The target was a MORN repeat variant from Gammaproteobacteria.

Target sequence: MSAKQETKIIRNEAGIKLAELEMIDGKPHGKTRQWSENGVLTLEAEMKNGQYHGPYKSWWANGNLKEVGSYREGKRVGSYQWYKPTGELWNEHSYE

Starting minibinder sequence: NKLAEKMIKFLVKRVVNDLPDSLEPEIVEKAKKQVIKYFEKLQGKILKTIKSKGPKTIANEIVKAIPNLTEDQKLAIKDAIIKAAIFLLAENQ

Here is the predicted structure of the unmutated complex.
């Protein structure tokens, strides 16, 4: 096995963690998480070869839910919802 | 600068892909144009500038230059830019 695996941490200049990404051969592959500069989780997603692939969930910086759905090879699939920062449903779509 | 063009295409593709489907095409096009405009000025300094200013500051600067956005539109576009910038850093650092 010659594929290079690592977990990469992205920080801003102040040292605050903005992202944690599982990587294979320099591309996101596996779990990806992102945070706001205030430490709020803003993204939790599965990646394959640099593309979203699997469950996808995101939040606004205030902690409210923003998106819930799934991707396959970088494209939204199935039931997918977006929410406004106030918590109100913004849009939903069934892809396929 | 081919490297800069590649990075800008990466950023634009990610931003557009992360925007809500409910956004009007004209709003999406405004966001694309401003992202391109902002990063084209940077050329070979794209990564350095993202690192030094941070994704949030860059997103604020880009969105501030787009006229006639609602607050919901501003937040959606800012968030998409932040995510795109982080992925660019991850793949290039």

Every structure and binding outcome described here came from computation, not from experiment.

The first mutant, F87L, left predicted affinity about where it was. Phe87, in the binder's helix 5, had rested against the target's Leu21, Pro28, Thr32, Met47 and Tyr52, whereas the smaller leucine reached only Met47. An aromatic ring seems a natural fit for such a broad, largely nonpolar patch, so the contacts did not explain why shrinking it cost so little. The starting design remained the incumbent.

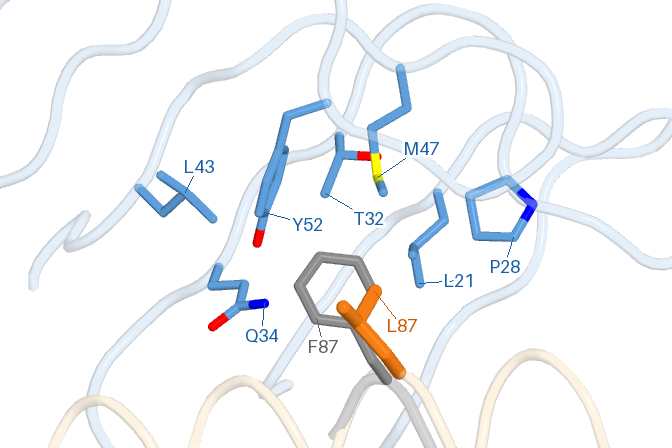
F87L with the old side chain in gray, the new one in orange and the target in blue, including Leu21, Pro28, Thr32, Met47 and Tyr52. These views use one predicted model apiece and draw its polar contacts as dashes; the text counts only contacts that most of the models share.

With D18M, in helix 1, predicted affinity was lower. The aspartate had only grazed the target's Tyr52, Tyr56, Tyr71 and Arg76, and methionine settled against Tyr52. Elsewhere, the binder's Asn17 lost its backbone hydrogen bond to target Arg76, binder Ser22 left target Asn91, and binder Asp72 lost its salt bridge to target Lys84. A long nonpolar side chain may have suited this fairly polar spot poorly and shifted the binder.

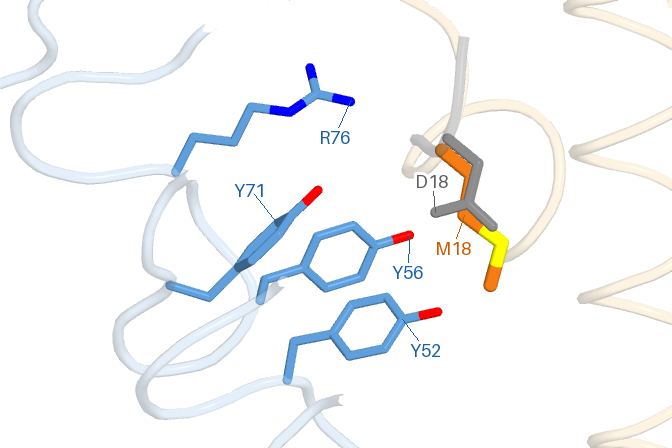
D18M beside the target's Tyr52, Tyr56, Tyr71 and Arg76.

D21G gave higher predicted affinity. Asp21, also in helix 1, had formed a salt bridge with the target's Arg76, hydrogen-bonded to Tyr95 and leaned on Trp82 and Tyr95. Glycine merely brushed Trp82 and Asn91. Other contacts rearranged: binder Asp18 gained a hydrogen bond to target Tyr52, Ser22 packed against target Trp90, and Asp72 traded target Lys84 for Pro85, while binder Ala76 and Lys83 lost contact with target Trp90 and Tyr56, respectively. Removing the side chain perhaps let the end of the helix sit more comfortably on the target. This mutant became the incumbent.

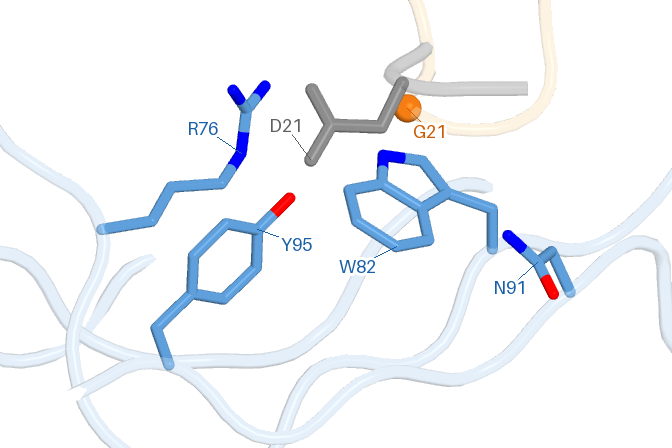
D21G with the target's Arg76, Trp82, Asn91 and Tyr95.

F87L, now made on the Gly21 background, produced no real change in predicted affinity. The phenylalanine's patch here also included target Leu43, and leucine again kept only Met47. Meanwhile, the binder's Asp18 moved from target Tyr52 to a hydrogen bond with Tyr56 and a salt bridge with Lys66, near the like-charged Glu67. That might have offset some lost packing, but on both backgrounds the ring appeared replaceable.

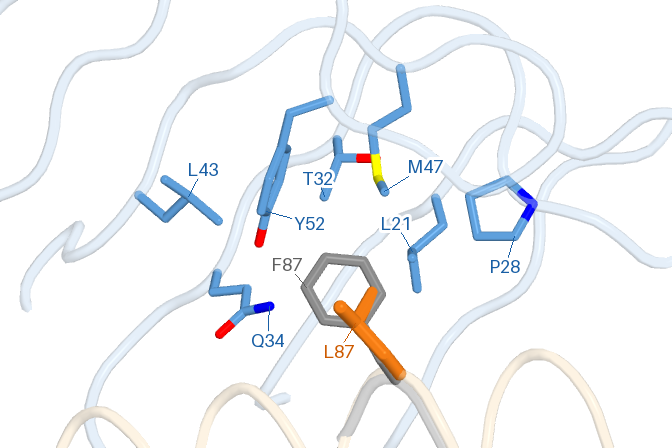
F87L among the target's Leu21, Pro28, Thr32, Leu43, Met47 and Tyr52.

Predicted affinity was essentially the same with K51L. This helix 3 position hardly reached the target's Glu13 as either lysine or leucine. The positive charge had therefore had no firm partner, and the nonpolar replacement found no surface to bury itself against.

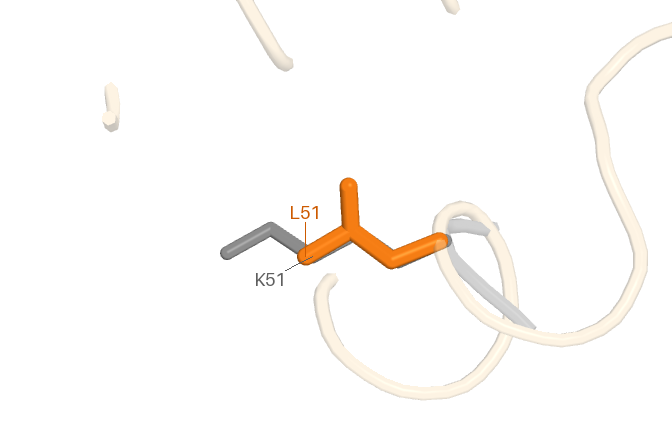
K51L, with no target residue near enough to be drawn.

L23K also left predicted affinity level with the incumbent's. Leu23, in the loop after helix 1, had lain against the target's Trp90. Lysine contacted Asn91 instead, and the neighboring binder Ser22 lost its packing on both residues. Leucine against tryptophan is a conventional hydrophobic pairing, yet this one was apparently dispensable.

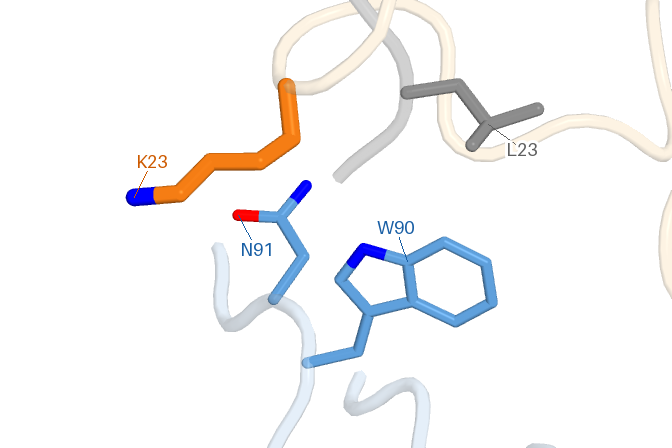
L23K next to the target's Trp90 and Asn91.

K51H made no appreciable difference to predicted affinity. Histidine, like lysine and leucine at this site, made only glancing contact with the target's Glu13. Similar results from such different side chains suggested that binder position 51 lay outside the working interface.

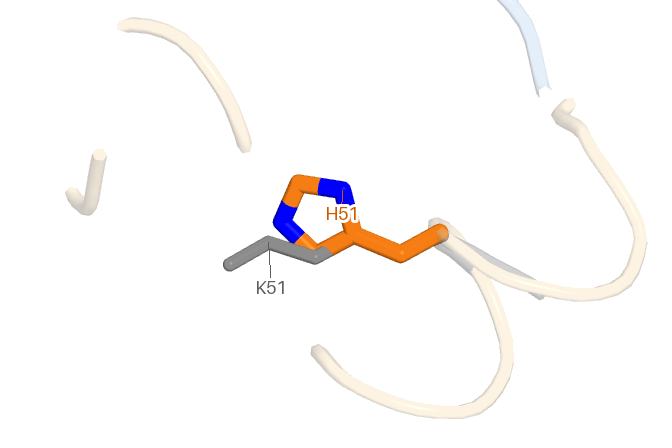
K51H, shown without target residues because none lay close enough.

For L75M, predicted affinity held steady. Leu75, in helix 5, had packed against the target's Trp60 and Pro85, and methionine did likewise with no changes elsewhere. Both side chains are nonpolar and similar in volume, which was probably all that these ring surfaces needed.

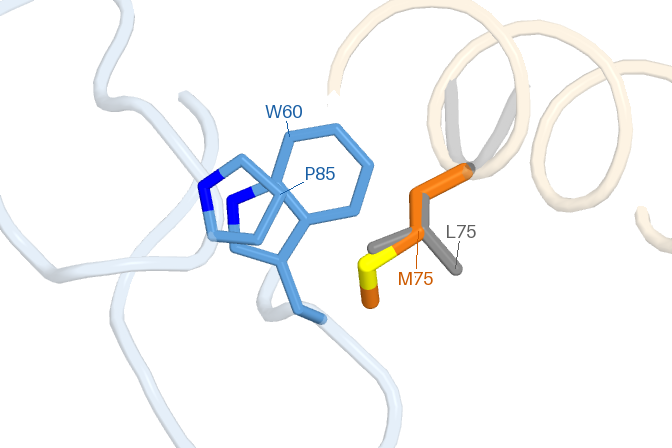
L75M against the target's Trp60 and Pro85.

R14N came out with lower predicted affinity. From helix 1, Arg14 had hydrogen-bonded to the backbone of the target's loop residue Gly50, while asparagine made no lasting contact. Binder Leu75 also came away from target Trp60, and Asp18 shifted from target Tyr52 toward Tyr56 and Lys66. Asparagine can donate hydrogen bonds too, but it was probably too short to span the gap that arginine had crossed.

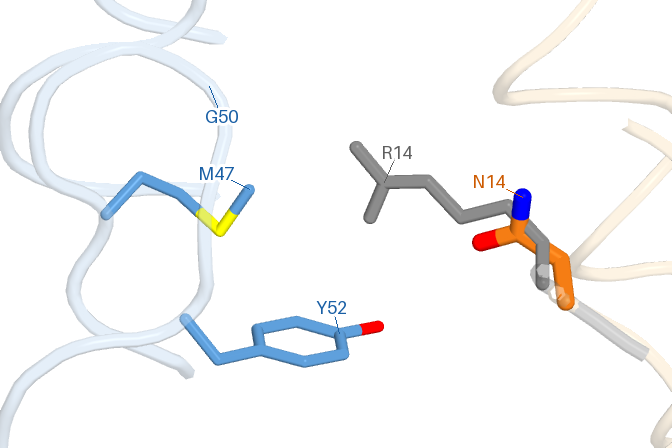
R14N near the target's Met47, Gly50 and Tyr52.

Predicted affinity was far lower for D79V. Asp79, in helix 5, had packed against the target's Lys66 and formed a salt bridge with it. Valine touched Trp60 instead. Binder Lys83 also left target Leu43, and a restored salt bridge between binder Asp72 and target Lys84 did not make up the difference. The likeliest cause was that Lys66 lost its countercharge, although valine's modest helix propensity could have contributed.

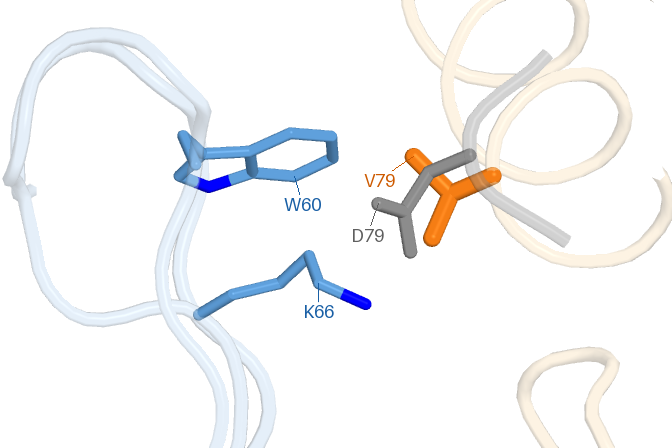
D79V with the target's Trp60 and Lys66.

K83R scarcely altered predicted affinity. Lys83, a helical turn beyond Asp79, had simply rested on the target's Leu43. Arginine kept that contact, packed against Gln34, and hydrogen-bonded to Gln34, Tyr56 and the backbone of Thr42. It also brought its positive charge close to target Lys66. Repulsion and the cost of shedding water may have cancelled the benefit of the new bonds.

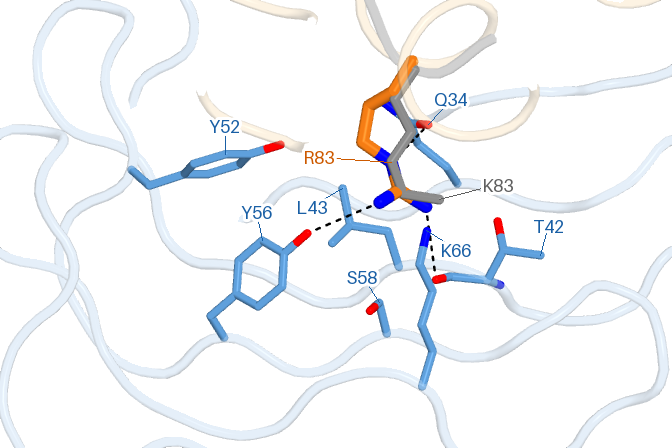
K83R amid the target's Gln34, Thr42, Leu43, Tyr56 and Lys66.

The charge reversal K83E likewise gave comparable predicted affinity. Glutamate gave up the contact with target Leu43 and formed a salt bridge with Lys66, while binder Asp79 stopped packing against that lysine but kept its own salt bridge. A second acid may have had little to add there. Position 83 thus tolerated either charge, and Lys83 stayed in the incumbent.

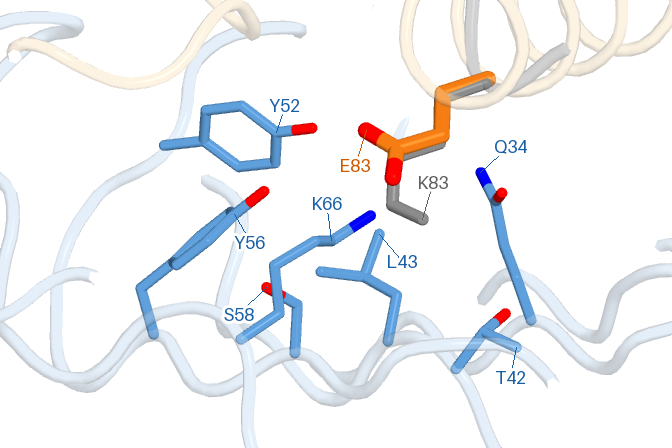
K83E with the target's Gln34, Leu43, Tyr56 and Lys66.

With K56N, predicted affinity was again about equal to the incumbent's. Lys56, in helix 4, had touched the target's loop residue Glu37 without forming a salt bridge. Asparagine kept the contact, suggesting that a neutral polar side chain served as well as a charged one.

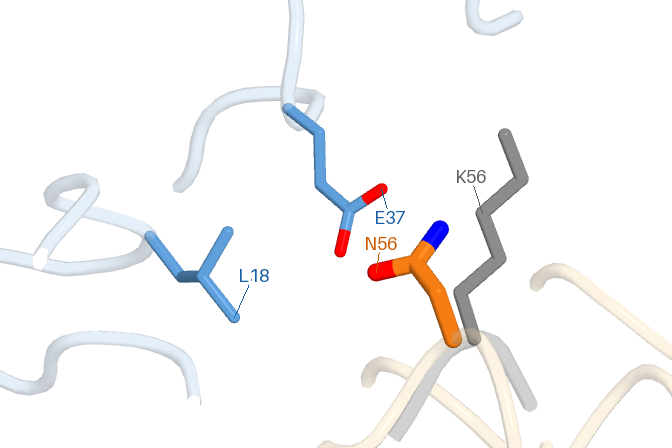
K56N near the target's Leu18 and Glu37.

A90V resulted in much lower predicted affinity. Ala90, near the end of helix 5, had packed against the target's Ile10 and Leu21 and made a backbone hydrogen bond to Lys8. Valine retained all of this, but farther away the binder's Arg14, Asp18 and Lys56 lost their contacts with target Gly50, Tyr52 and Glu37, respectively. The local contacts did not explain the drop. Possibly the bulkier side chain wedged into a tight space and tilted the whole binder.

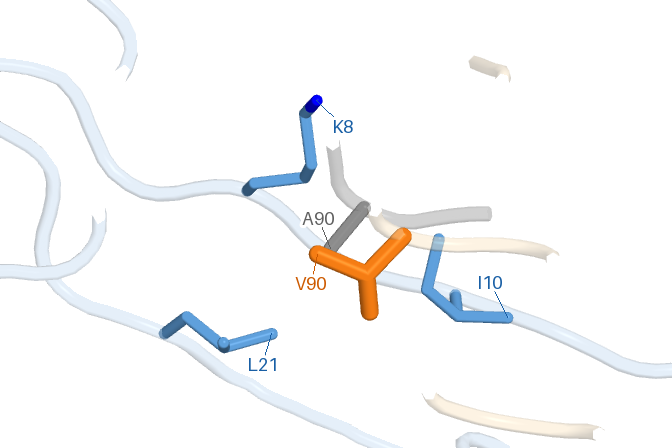
A90V against the target's Lys8, Ile10 and Leu21.

Predicted affinity was higher with P20S. Pro20, in helix 1, had packed on the target's Trp82, whereas serine had no persistent target contact. Its neighbors engaged instead: binder Gly21 gained a backbone hydrogen bond to target Asn91, and Ser22 left Asn91 and packed against Trp82. Binder Asp18 lost its bond to target Tyr52 and lay near Glu67. Releasing proline's constraint on the backbone plausibly let this segment fit the target's strands better. The incumbent now carried D21G+P20S.

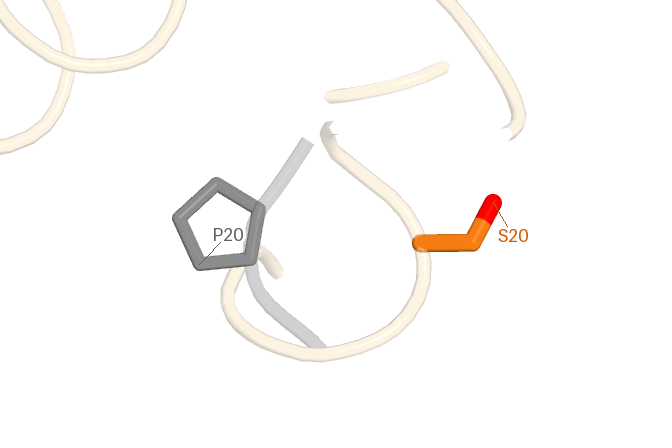
P20S with the old binder superimposed on the new pose and no target residue close enough to draw.

S22E had little effect on predicted affinity. At the end of helix 1, Ser22 had contacted the target's Trp82 and Trp90, with a backbone hydrogen bond to the latter. Glutamate kept Trp82, lost Trp90 and formed a salt bridge with Lys66, though close to the negatively charged Glu67. These gains and losses may have roughly balanced.

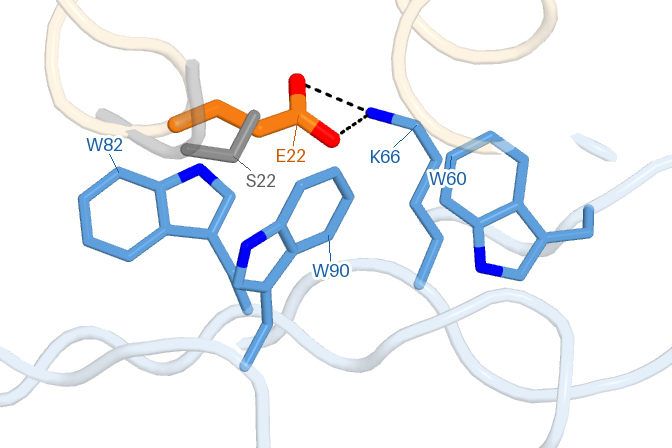
S22E among the target's Trp60, Lys66, Trp82 and Trp90.

S22I left predicted affinity practically unchanged too. Isoleucine reproduced serine's packing on the target's Trp82 and Trp90 and kept the backbone hydrogen bond to Trp90. Extra hydrophobic bulk between the tryptophans brought no evident benefit, so this position seemed permissive of small, acidic and nonpolar side chains alike.

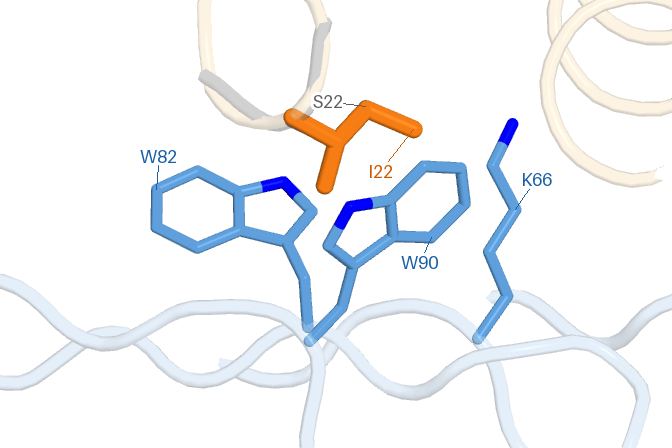
S22I with the target's Lys66, Trp82 and Trp90.

For A90D, predicted affinity was lower. Aspartate preserved alanine's contacts with the target's Lys8, Ile10 and Leu21, and added packing and a salt bridge with Lys8. As with valine, however, binder Arg14 lost target Gly50 and Lys56 lost target Glu37; Lys83 also left target Leu43. The shared pattern suggested that a larger side chain here disturbed the binder's seating, and placing a carboxylate against nonpolar residues probably carried its own cost.

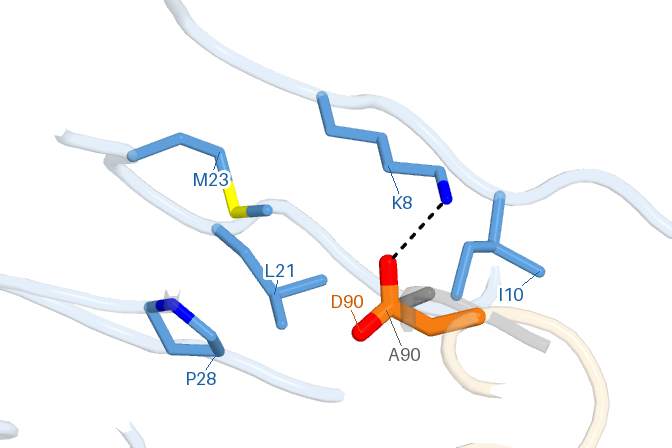
A90D beside the target's Lys8, Ile10, Leu21 and Met23.

The best design overall was D21G+P20S, with much higher predicted affinity than the starting minibinder and a confidently modelled interface.

Final sequence: NKLAEKMIKFLVKRVVNDLSGSLEPEIVEKAKKQVIKYFEKLQGKILKTIKSKGPKTIANEIVKAIPNLTEDQKLAIKDAIIKAAIFLLAENQ

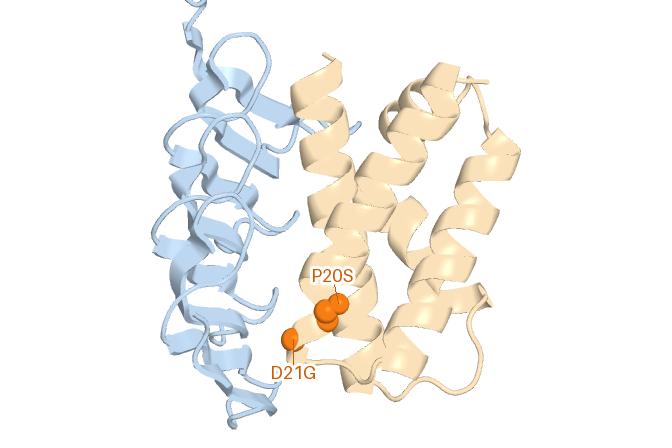
The whole final complex, with the target in pale blue, the binder in pale orange and the side chains that differ from the start as orange spheres.

Taken together, the predictions favored a binder that laid helix 5 across the target's strands, supported by helix 1. In helix 5, they favored an acid at position 79 to pair with target Lys66 and a small alanine at 90 against target Ile10 and Leu21. Leucine or methionine served at 75, over target Trp60 and Pro85, and phenylalanine or leucine at 87, by target Met47. Binder Ile86 and Leu89 packed on target Ile10, and Glu91 paired with target Lys27, but their importance went untested.

In helix 1, the predictions favored the long reach of Arg14 to the backbone of target Gly50, and aspartate over methionine at 18, where it ultimately formed a salt bridge with target Lys66. They also favored serine at 20 and glycine at 21, which allowed backbone contact with target Asn91. Binder positions 22, 23, 51, 56 and 83 accepted every substitution tried, and added hydrogen bonds or salt bridges at 22 and 83 brought no predicted gain. The changes to avoid, by these predictions, were enlarging Ala90, replacing Asp79 or Asp18 with a nonpolar residue, and shortening Arg14.